A phenylalanine on a helix lies in the middle of this binding site, with a leucine and several arginines nearby and a stretch of acidic strand and loop residues to one side. The target is a DUF3006 domain-containing protein from Halobacteria, possibly a single domain of it, and the binder is a 118-residue nanobody. Every structure and binding effect described here is computed, and none is measured.

Target sequence: MSDGTYTATVDRIEEGIAVCLLESEGEVIDERRLDAGELPDDCGEGTVLEIELRNDEVVALTPDRGESERRRERAQSRFDRLSRRPDEER

Starting nanobody: QVQLVEYGGGSVQAGGYLRLSCVASGSVSGINATGWYRQAPGKERELVASILKDGTTDYADSVKGRFTISRDNAKNTVYLQMNSLKPEDTAVYYCAALWGPGGDEAYWGQGTQVTVSS

Co-folded model of the target and the binder:
């Protein structure tokens, strides 16, 4: 991966390993597996982070609480819109 | 892509309980939220309960205190524990998942029938 800062989501934490999904332009483009102990405090599953990569390694993790809250609100709004049968796709 | 399959539906007498399971397969990384809906004959489909990736839950007023939504990430499964069931809970129950960073894609299960008799 190129050096730089990426938006990421903590997808899951299992057996002490956090799987973070790196995003670009609204798409998941890669993932990183981290020791869960390296996550910022109070940063669990479903949290949005900024991840800084250097030489393909994670060198910094910064919580993005604002984006985490915005995504939570969007999910709840989306569920309200889906209360009617929205389509016929399986 | 994601496929969802509901399990655990069936018939039960009023006052009974059931646990529904919504099992996800496919591109399960990226599911950001899961909800349970129900639709009774002659009624509109309604959201019953939801759980977000961060563990936040929400419930329809009609089921608060009786139903509990929970998640087991190791099994890619979301549960709906339904206690103190009433005939009014009779419906087809569907799970739906929101996928992607913005939650823009939605996937649905085929539904499972719950019937509560007096």
């Amino acid at each position: 991966m190129s050096d730089g800062t990426y938006t990421a989501t903590v997808d899951r934490i299992e057996e002490g390993i956090a799987v973070c999904l790196l995003e670009s332009e609204g798409e998941v483009i890669d993932e990183r597996r981290l020791d869960a102990g390296e996550l910022p405090d109070d940063c669990g599953e479903g949290t949005v982070l900024e991840i800084e990569l250097r030489n393909d390694e994670v060198v910094a993790l910064t919580p993005d609480r604002g984006e985490s809250e915005r995504r939570r609100e969007r999910a709840q709004s989306r569920f309200d819109r889906l209360s009617r049968r929205p389509d016929e796709e399986r | 892509q994601v496929q969802l399959v509901e399990y655990g539906g069936g018939s039960v007498q009023a006052g009974g309980y059931l646990r529904l399971s919504c099992v996800a397969s496919g591109s399960v990384s990226g599911i950001n939220a899961t909800g349970w809906y129900r639709q009774a004959p002659g009624k509109e489909r309604e959201l019953v309960a939801s759980i977000l990736k961060d563990g936040t839950t929400d419930y329809a007023d009609s089921v608060k205190g009786r139903f509990t939504i929970s998640r087991d990430n190791a099994k890619n499964t979301v549960y709906l524990q339904m206690n103190s069931l009433k005939p009014e809970d009779t419906a087809v129950y569907y799970c739906a998942a929101l996928w992607g960073p913005g939650g823009d894609e939605a996937y649905w299960g085929q539904g499972t029938q719950v019937t509560v008799s007096s």

Each mutant is built on the current lead, the best design so far, and compared with it. The starting nanobody is the first lead.

Where does the Lys53Arg, Thr56Ser mutant stand relative to the current lead?

Result: Behind it in predicted binding. In the binder's CDR2, Lys53 lies against target Asp11 and Gly46 and forms a salt bridge with Asp11. Arginine keeps the bridge, but its packing shifts from Asp11 to target Thr9. Ser56 loses the threonine's faint contact with target Gln76. Keeping charge and polarity is apparently not enough, though either change could be responsible.

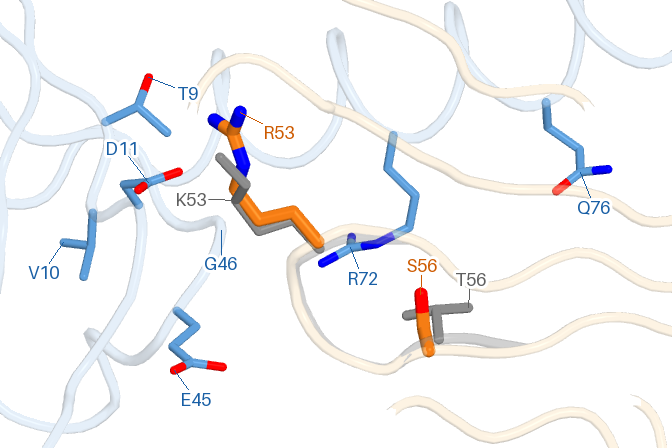
Lys53Arg and Thr56Ser, with old side chains in gray, new ones in orange and target residues, including Thr9, Asp11 and Arg72, in blue. Dashes in these pictures mark polar contacts in a single prediction; some don't hold up in repeat predictions, and the text doesn't count them.

Would Ser29Gly with Gly102Ile help or hurt the interaction?

Result: Hurt, by prediction. Binder Ser29 in CDR1 hydrogen-bonds to target Arg12, whereas glycine only grazes target Asp11 and Leu21. In CDR3, Ile102 settles against target Arg74, and binder Asp104 gains a salt bridge to that arginine. The loss in CDR1 may outweigh these gains.

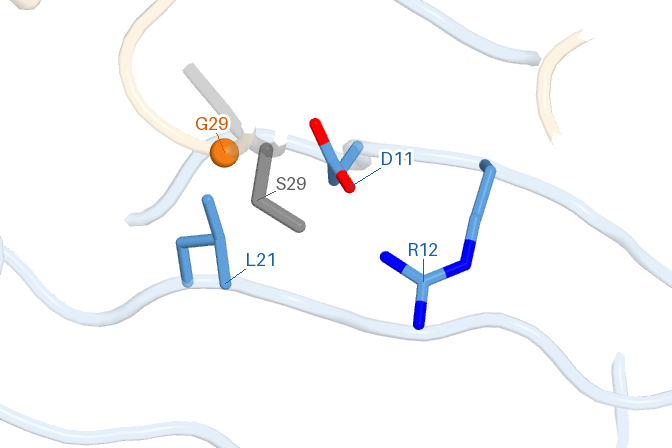
Ser29Gly beside target Asp11, Arg12 and Leu21.

Are Thr34Phe and Asp54Ser worth making together?

Result: Probably not; binding is predicted to fall. Phe34 in CDR1 only brushes target Phe79, as threonine does, so the ring adds bulk with little new contact. Ser54 in CDR2 loosens the aspartate's contact with target Gly46. A new hydrogen bond from binder Ser50 to target Gln76 does not appear to compensate.

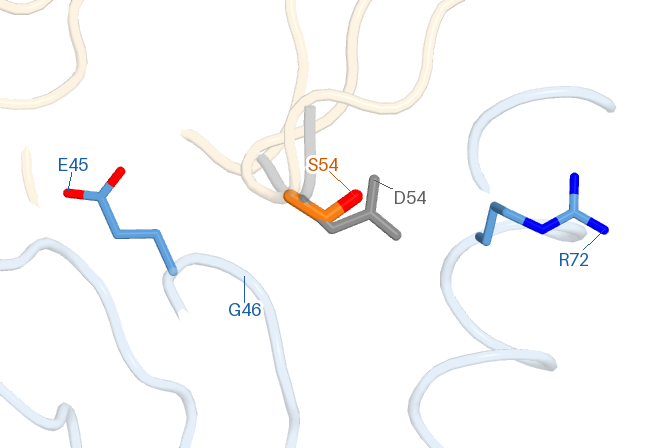
Asp54Ser with target Glu45, Gly46 and Arg72.

Is the Pro101Tyr mutant a weaker or stronger partner for the target?

Result: Much weaker, as modelled. Pro101 in CDR3 nestles against target Glu23, Gly26 and Glu27 and makes a backbone hydrogen bond with target Arg71. Tyrosine leaves Glu27 to lean on Arg71, and the backbone bond moves to target Arg74. Binder Gly103 gains a backbone bond to target Arg78, while binder Lys53 sits less closely on target Asp11. Proline's compact, rigid ring probably holds the loop in a shape that suits this surface.

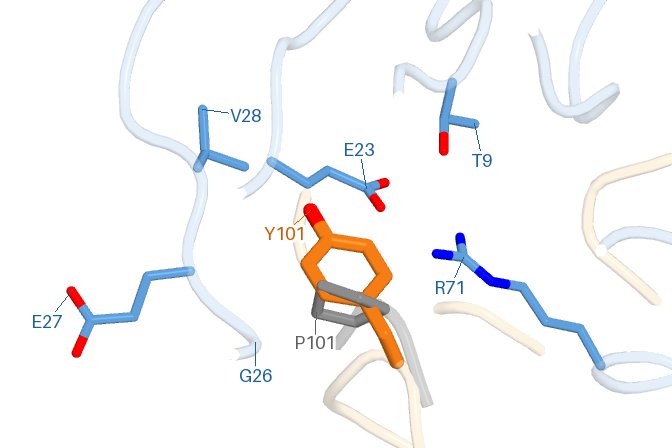
Pro101Tyr among target Glu23, Gly26, Glu27 and Arg71.

Should I expect Lys53Val with Thr56Gln to boost binding?

Result: No, expect a steep decline. Val53 still meets target Gly46 but has no charge to pair with target Asp11. Gln56 gains a hydrogen bond to target Arg72, and binder Ser29, Ser50 and Asp54 also pick up contacts. So large a fall despite these additions suggests that the salt bridge matters, although the lysine change is not tested alone.

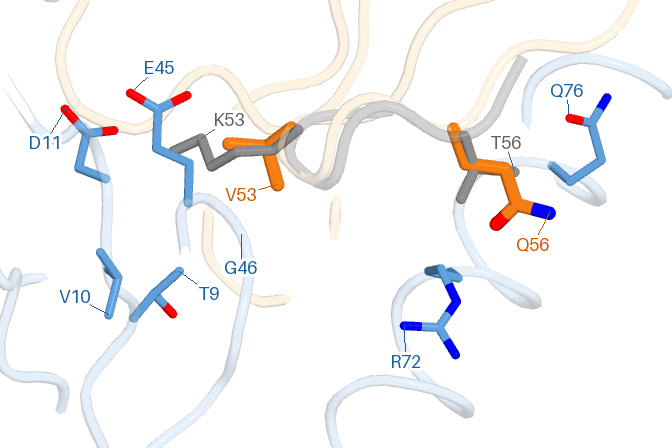
Lys53Val and Thr56Gln near target Asp11, Gly46 and Arg72.

Claim: the Asp58Asn mutant and the current lead bind about equally. True or false?

Result: True, according to the prediction. Asp58 in CDR2 has no lasting contact with the target, while the neutral asparagine hydrogen-bonds to target Gln76. Such a bond may do little more than replace one with water. The starting nanobody remains the lead.

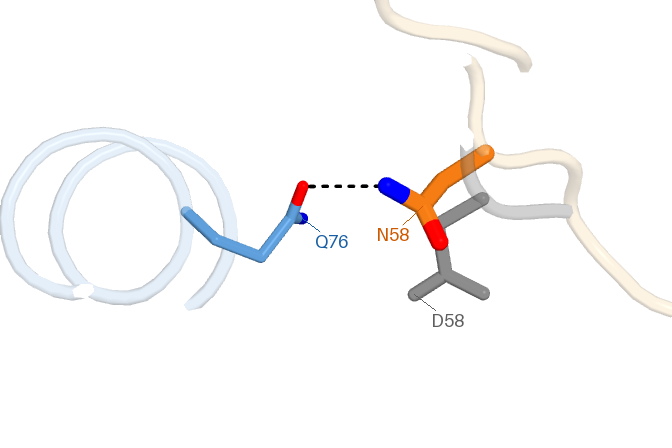
Asp58Asn next to target Gln76.

Where does the Ala33Gly mutant stand against the current lead?

Result: Ahead in predicted binding, and it becomes the new lead. Ala33 in CDR1 rests against target Phe79. Without its methyl group that contact nearly vanishes, but binder Leu52 now reaches target Ala75 and Phe79. The likely explanation is that a smaller residue lets the target helix settle closer to CDR2.

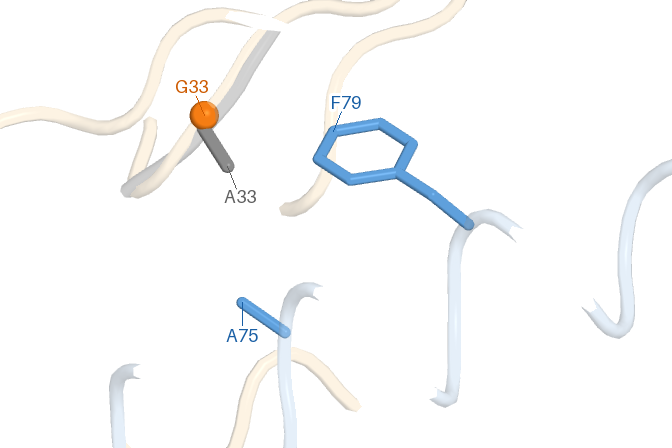
Ala33Gly facing target Ala75 and Phe79.

Would Gly35Arg with Pro101Met help or hurt?

Result: They are predicted to hurt badly. In the lead, binder Gly35 lies just within reach of target Phe79, and binder Pro101 fits against target Glu23 and Gly26 through Val28. The mutant cannot be placed reliably on the target, so its contacts offer no explanation. A long, charged side chain beside Phe79 and the loss of proline's rigidity are both plausible causes.

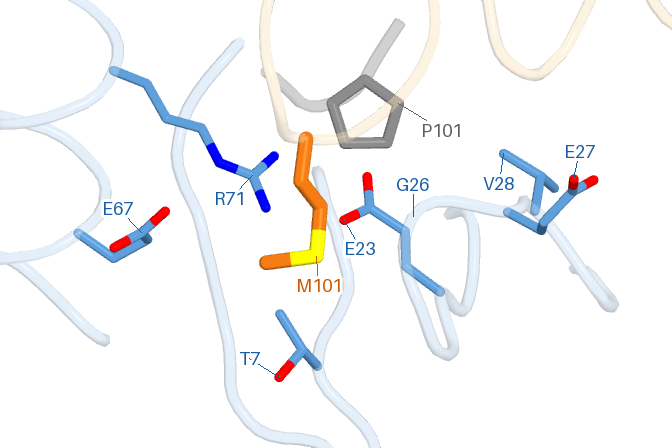
Pro101Met with target Glu23, Gly26, Glu27, Val28 and Arg71.

Is it worth combining Ser29Ala and Leu98Phe?

Result: Probably not; a large drop in binding is predicted. Binder Ser29, which in this lead hydrogen-bonds to target Asp11, gives way to an alanine touching target Leu21. Phe98 in CDR3 meets the same target residues as leucine, namely Ala75, Arg78 and Phe79, but binder Pro101 loses its backbone bond to target Arg71. The larger ring may displace the loop, and the missing serine hydroxyl may add to the cost.

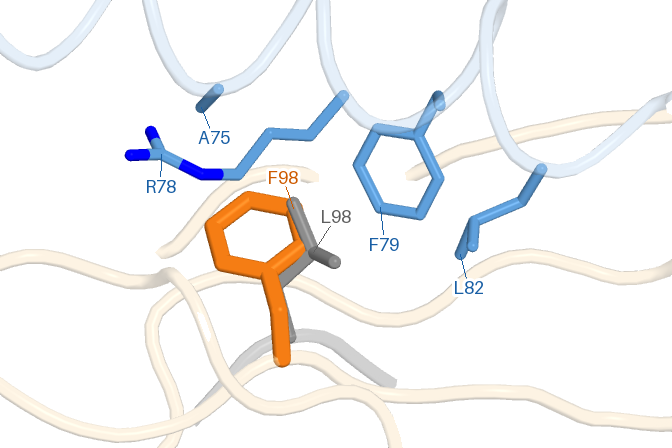
Leu98Phe against target Ala75, Arg78, Phe79 and Leu82.

Is the Ala96Tyr, Gly102Asp mutant a weaker or stronger partner?

Result: Far weaker, the computation suggests. Both CDR3 changes add contacts: Tyr96 hydrogen-bonds to target Arg78 and lies against Phe79 and Leu82, while Asp102 forms a salt bridge with target Arg74. Elsewhere, however, binder Tyr37 parts from target Ser83, binder Leu52 leaves target Arg72, and binder Pro101 loses its backbone bond. Binder Asp58 gains a hydrogen bond to target Gln76 but nears the like charge of target Asp80. The local gains seem to come at the expense of the wider fit.

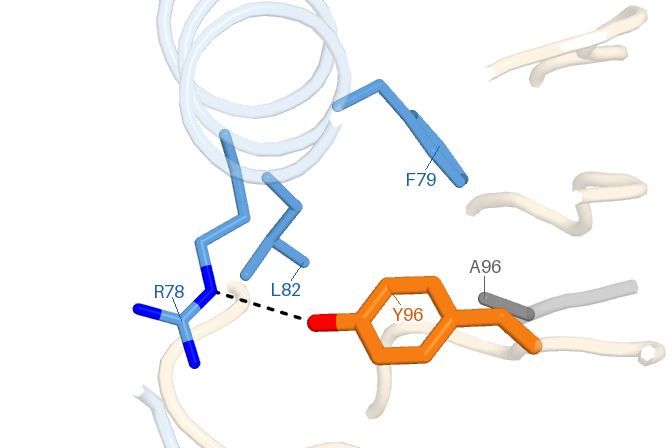
Ala96Tyr beside target Arg78, Phe79 and Leu82.

Should I expect a boost from Gly33Tyr with Leu98Phe?

Result: No, expect much poorer binding. Binder Tyr33 presses on target Ala75, Arg78 and Phe79, the patch that binder Leu98 covers in the lead, and Phe98 shifts from Ala75 toward target Leu82. Binder Leu52 loses Ala75, binder Ala106 loses Leu82, and the backbone bond from binder Pro101 disappears again. The two aromatic rings probably crowd this face of the helix.

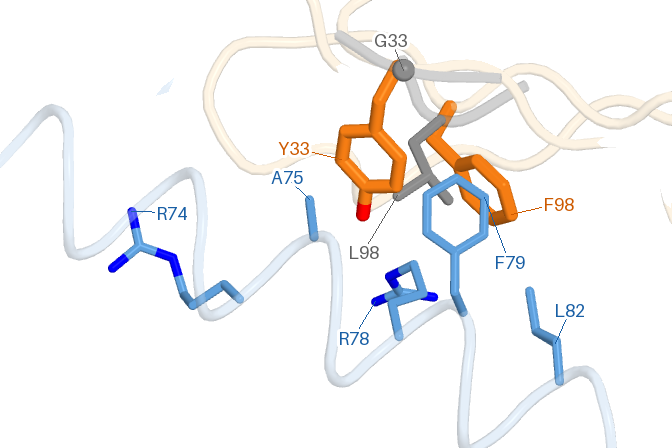
Gly33Tyr and Leu98Phe along target Ala75, Arg78, Phe79 and Leu82.

Claim: the Gly33Arg, Ala96Glu mutant binds about as well as the current lead. True or false?

Result: False; it is predicted to bind far worse. Binder Gly33 and Ala96 are small residues that only skim target Phe79. No dependable model of the mutant complex emerges, so any reason is conjecture, but burying large charged groups beside a hydrophobic ring is generally costly.

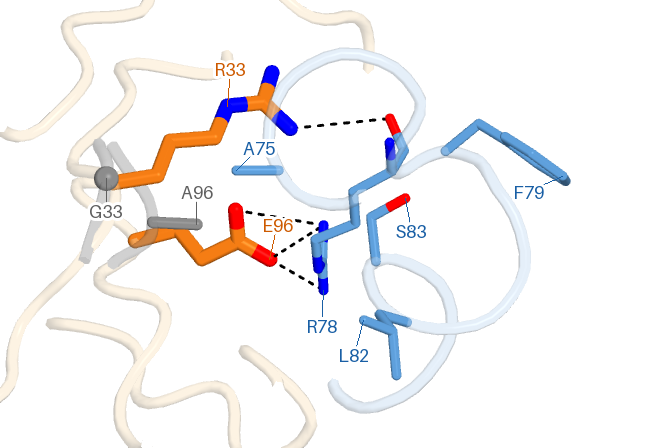
Gly33Arg and Ala96Glu near target Ala75, Arg78, Phe79 and Leu82.

How does the Ser29Phe, Gly102Leu mutant stand relative to the current lead?

Result: Ahead in computed binding, and both changes are carried forward. Binder Phe29 trades the hydrogen bond to target Asp11 for broader contact with Asp11, Arg12 and Leu21. Binder Leu102 lies along target Arg71 and Arg74, with a backbone hydrogen bond to the latter. In the binder framework, Asn73 and Ala74 gain backbone bonds to target Arg12 and Glu14, respectively. Both new side chains may exploit the nonpolar stems of charged target residues, though their contributions cannot be separated.

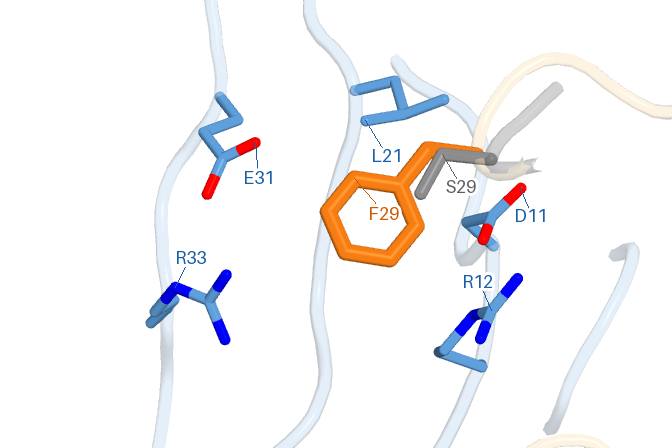
Ser29Phe with target Asp11, Arg12 and Leu21.

Would Leu98Trp with Leu102Phe help or hurt the interaction?

Result: Hurt, and by a wide predicted margin. Binder Trp98 keeps target Arg78 and reaches Leu82 but gives up Ala75 and Phe79. Binder Phe102 leaves target Arg71 and Arg74 for Glu23 and Gly26. The framework's backbone bonds to target Arg12 and Glu14 also vanish, suggesting that the bulkier CDR3 alters how the whole nanobody sits.

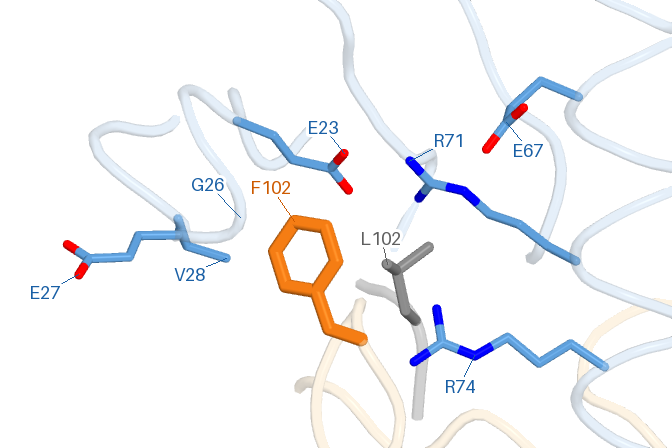
Leu102Phe among target Glu23, Gly26, Arg71 and Arg74.

What about Asn32Gly with Gly35Val: is that worth it?

Result: Probably not; binding is predicted to fall sharply. In CDR1, Gly32 gives up a slight contact with target Ala75. Val35 presses against target Phe79, but binder Tyr37 no longer rests on that residue, and binder Leu102 loses its contact with target Arg71 and its backbone bond to Arg74. Valine may occupy room that Phe79 needs, though added flexibility at position 32 could also contribute.

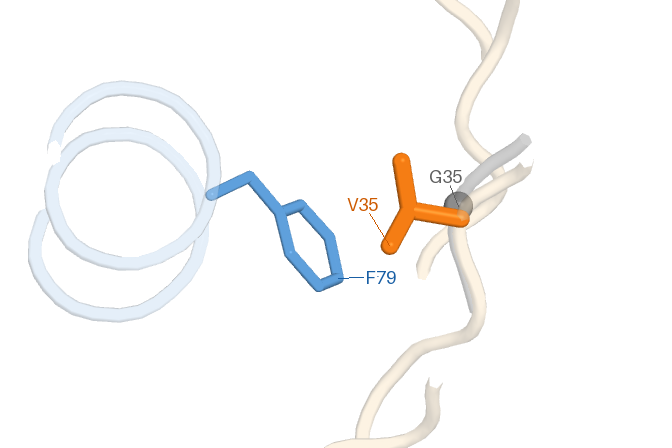
Gly35Val next to target Phe79.

Is the Val28Ile, Ala106Val mutant a weaker or stronger partner?

Result: Neither, as modelled, and the lead is unchanged. Ile28 in CDR1 stays at the fringe of target Arg12, and Val106 in CDR3 touches target Leu82 just as alanine does. Both positions seem to accept a little more bulk without finding new partners.

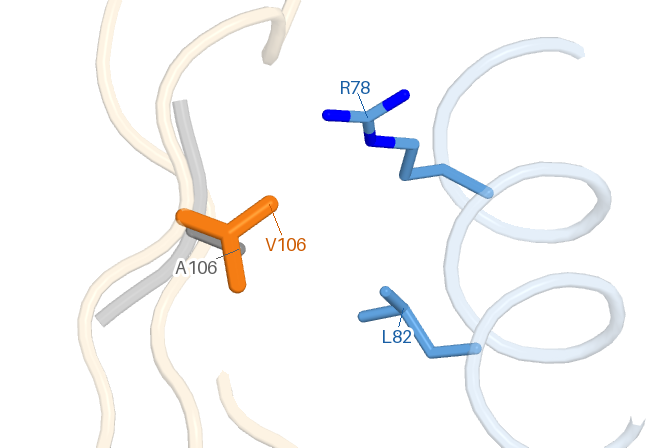
Ala106Val beside target Arg78 and Leu82.

Should I expect Leu52Tyr with Ala106Val to boost binding?

Result: Yes, a boost is predicted, and this mutant becomes the lead. Binder Leu52 touches target Arg72 and Phe79, whereas tyrosine also covers Ala75 and Gln76 between them on the helix. Binder Thr56 and Asp58 gain hydrogen bonds to target Arg72 and Gln76, respectively, and binder Lys53 shifts toward target Thr9 while keeping its salt bridge. Val106 simply retains target Leu82. Since it also appears in the preceding neutral mutant, tyrosine is the likelier cause, though it is not tested alone.

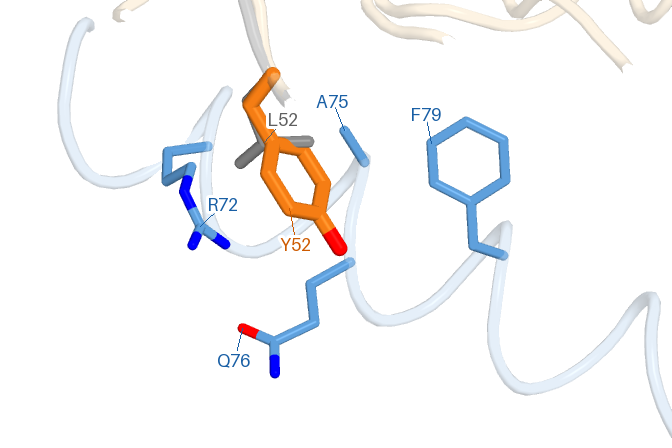
Leu52Tyr along target Arg72, Ala75, Gln76 and Phe79.

The best design overall carries Ser29Phe, Ala33Gly, Leu52Tyr, Gly102Leu and Ala106Val. It is predicted to bind far better than the starting nanobody, and its interface is modelled with confidence.

Final sequence: QVQLVEYGGGSVQAGGYLRLSCVASGSVFGINGTGWYRQAPGKERELVASIYKDGTTDYADSVKGRFTISRDNAKNTVYLQMNSLKPEDTAVYYCAALWGPLGDEVYWGQGTQVTVSS

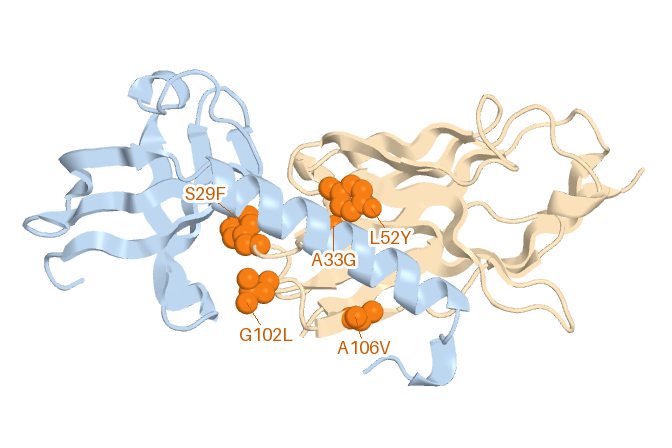
The whole final complex, with the target in pale blue, the binder in pale orange and side chains that differ from the start as orange spheres.

What does this target want from a binder?

The predictions favor a close but uncrowded lining around target Phe79, supplied by binder Tyr37, Leu47, Ser50, Tyr52 and Leu98, with glycine at 33 leaving room. Binder Tyr37, Trp108 and either alanine or valine at 106 cover target Leu82. Larger side chains fare well in particular combinations: phenylalanine at 29 over target Arg12 and Leu21, with leucine at 102 along target Arg74, and tyrosine at 52 along the helix, with valine at 106.

The favored designs also keep proline at binder position 101 and pair opposite charges around the rim. Binder Lys53 meets target Asp11, binder Arg71 meets target Glu45, binder Asp54 and Asp58 meet target Arg72, and binder Asp104 meets target Arg74.

The predictions argue against replacing binder Pro101 and, on the evidence of paired changes, against replacing Lys53, putting an aromatic ring at 98, or adding bulk or charge at 33, 35 and 96. A new contact near target Phe79 appears to be worth little if it dislodges the ones already there.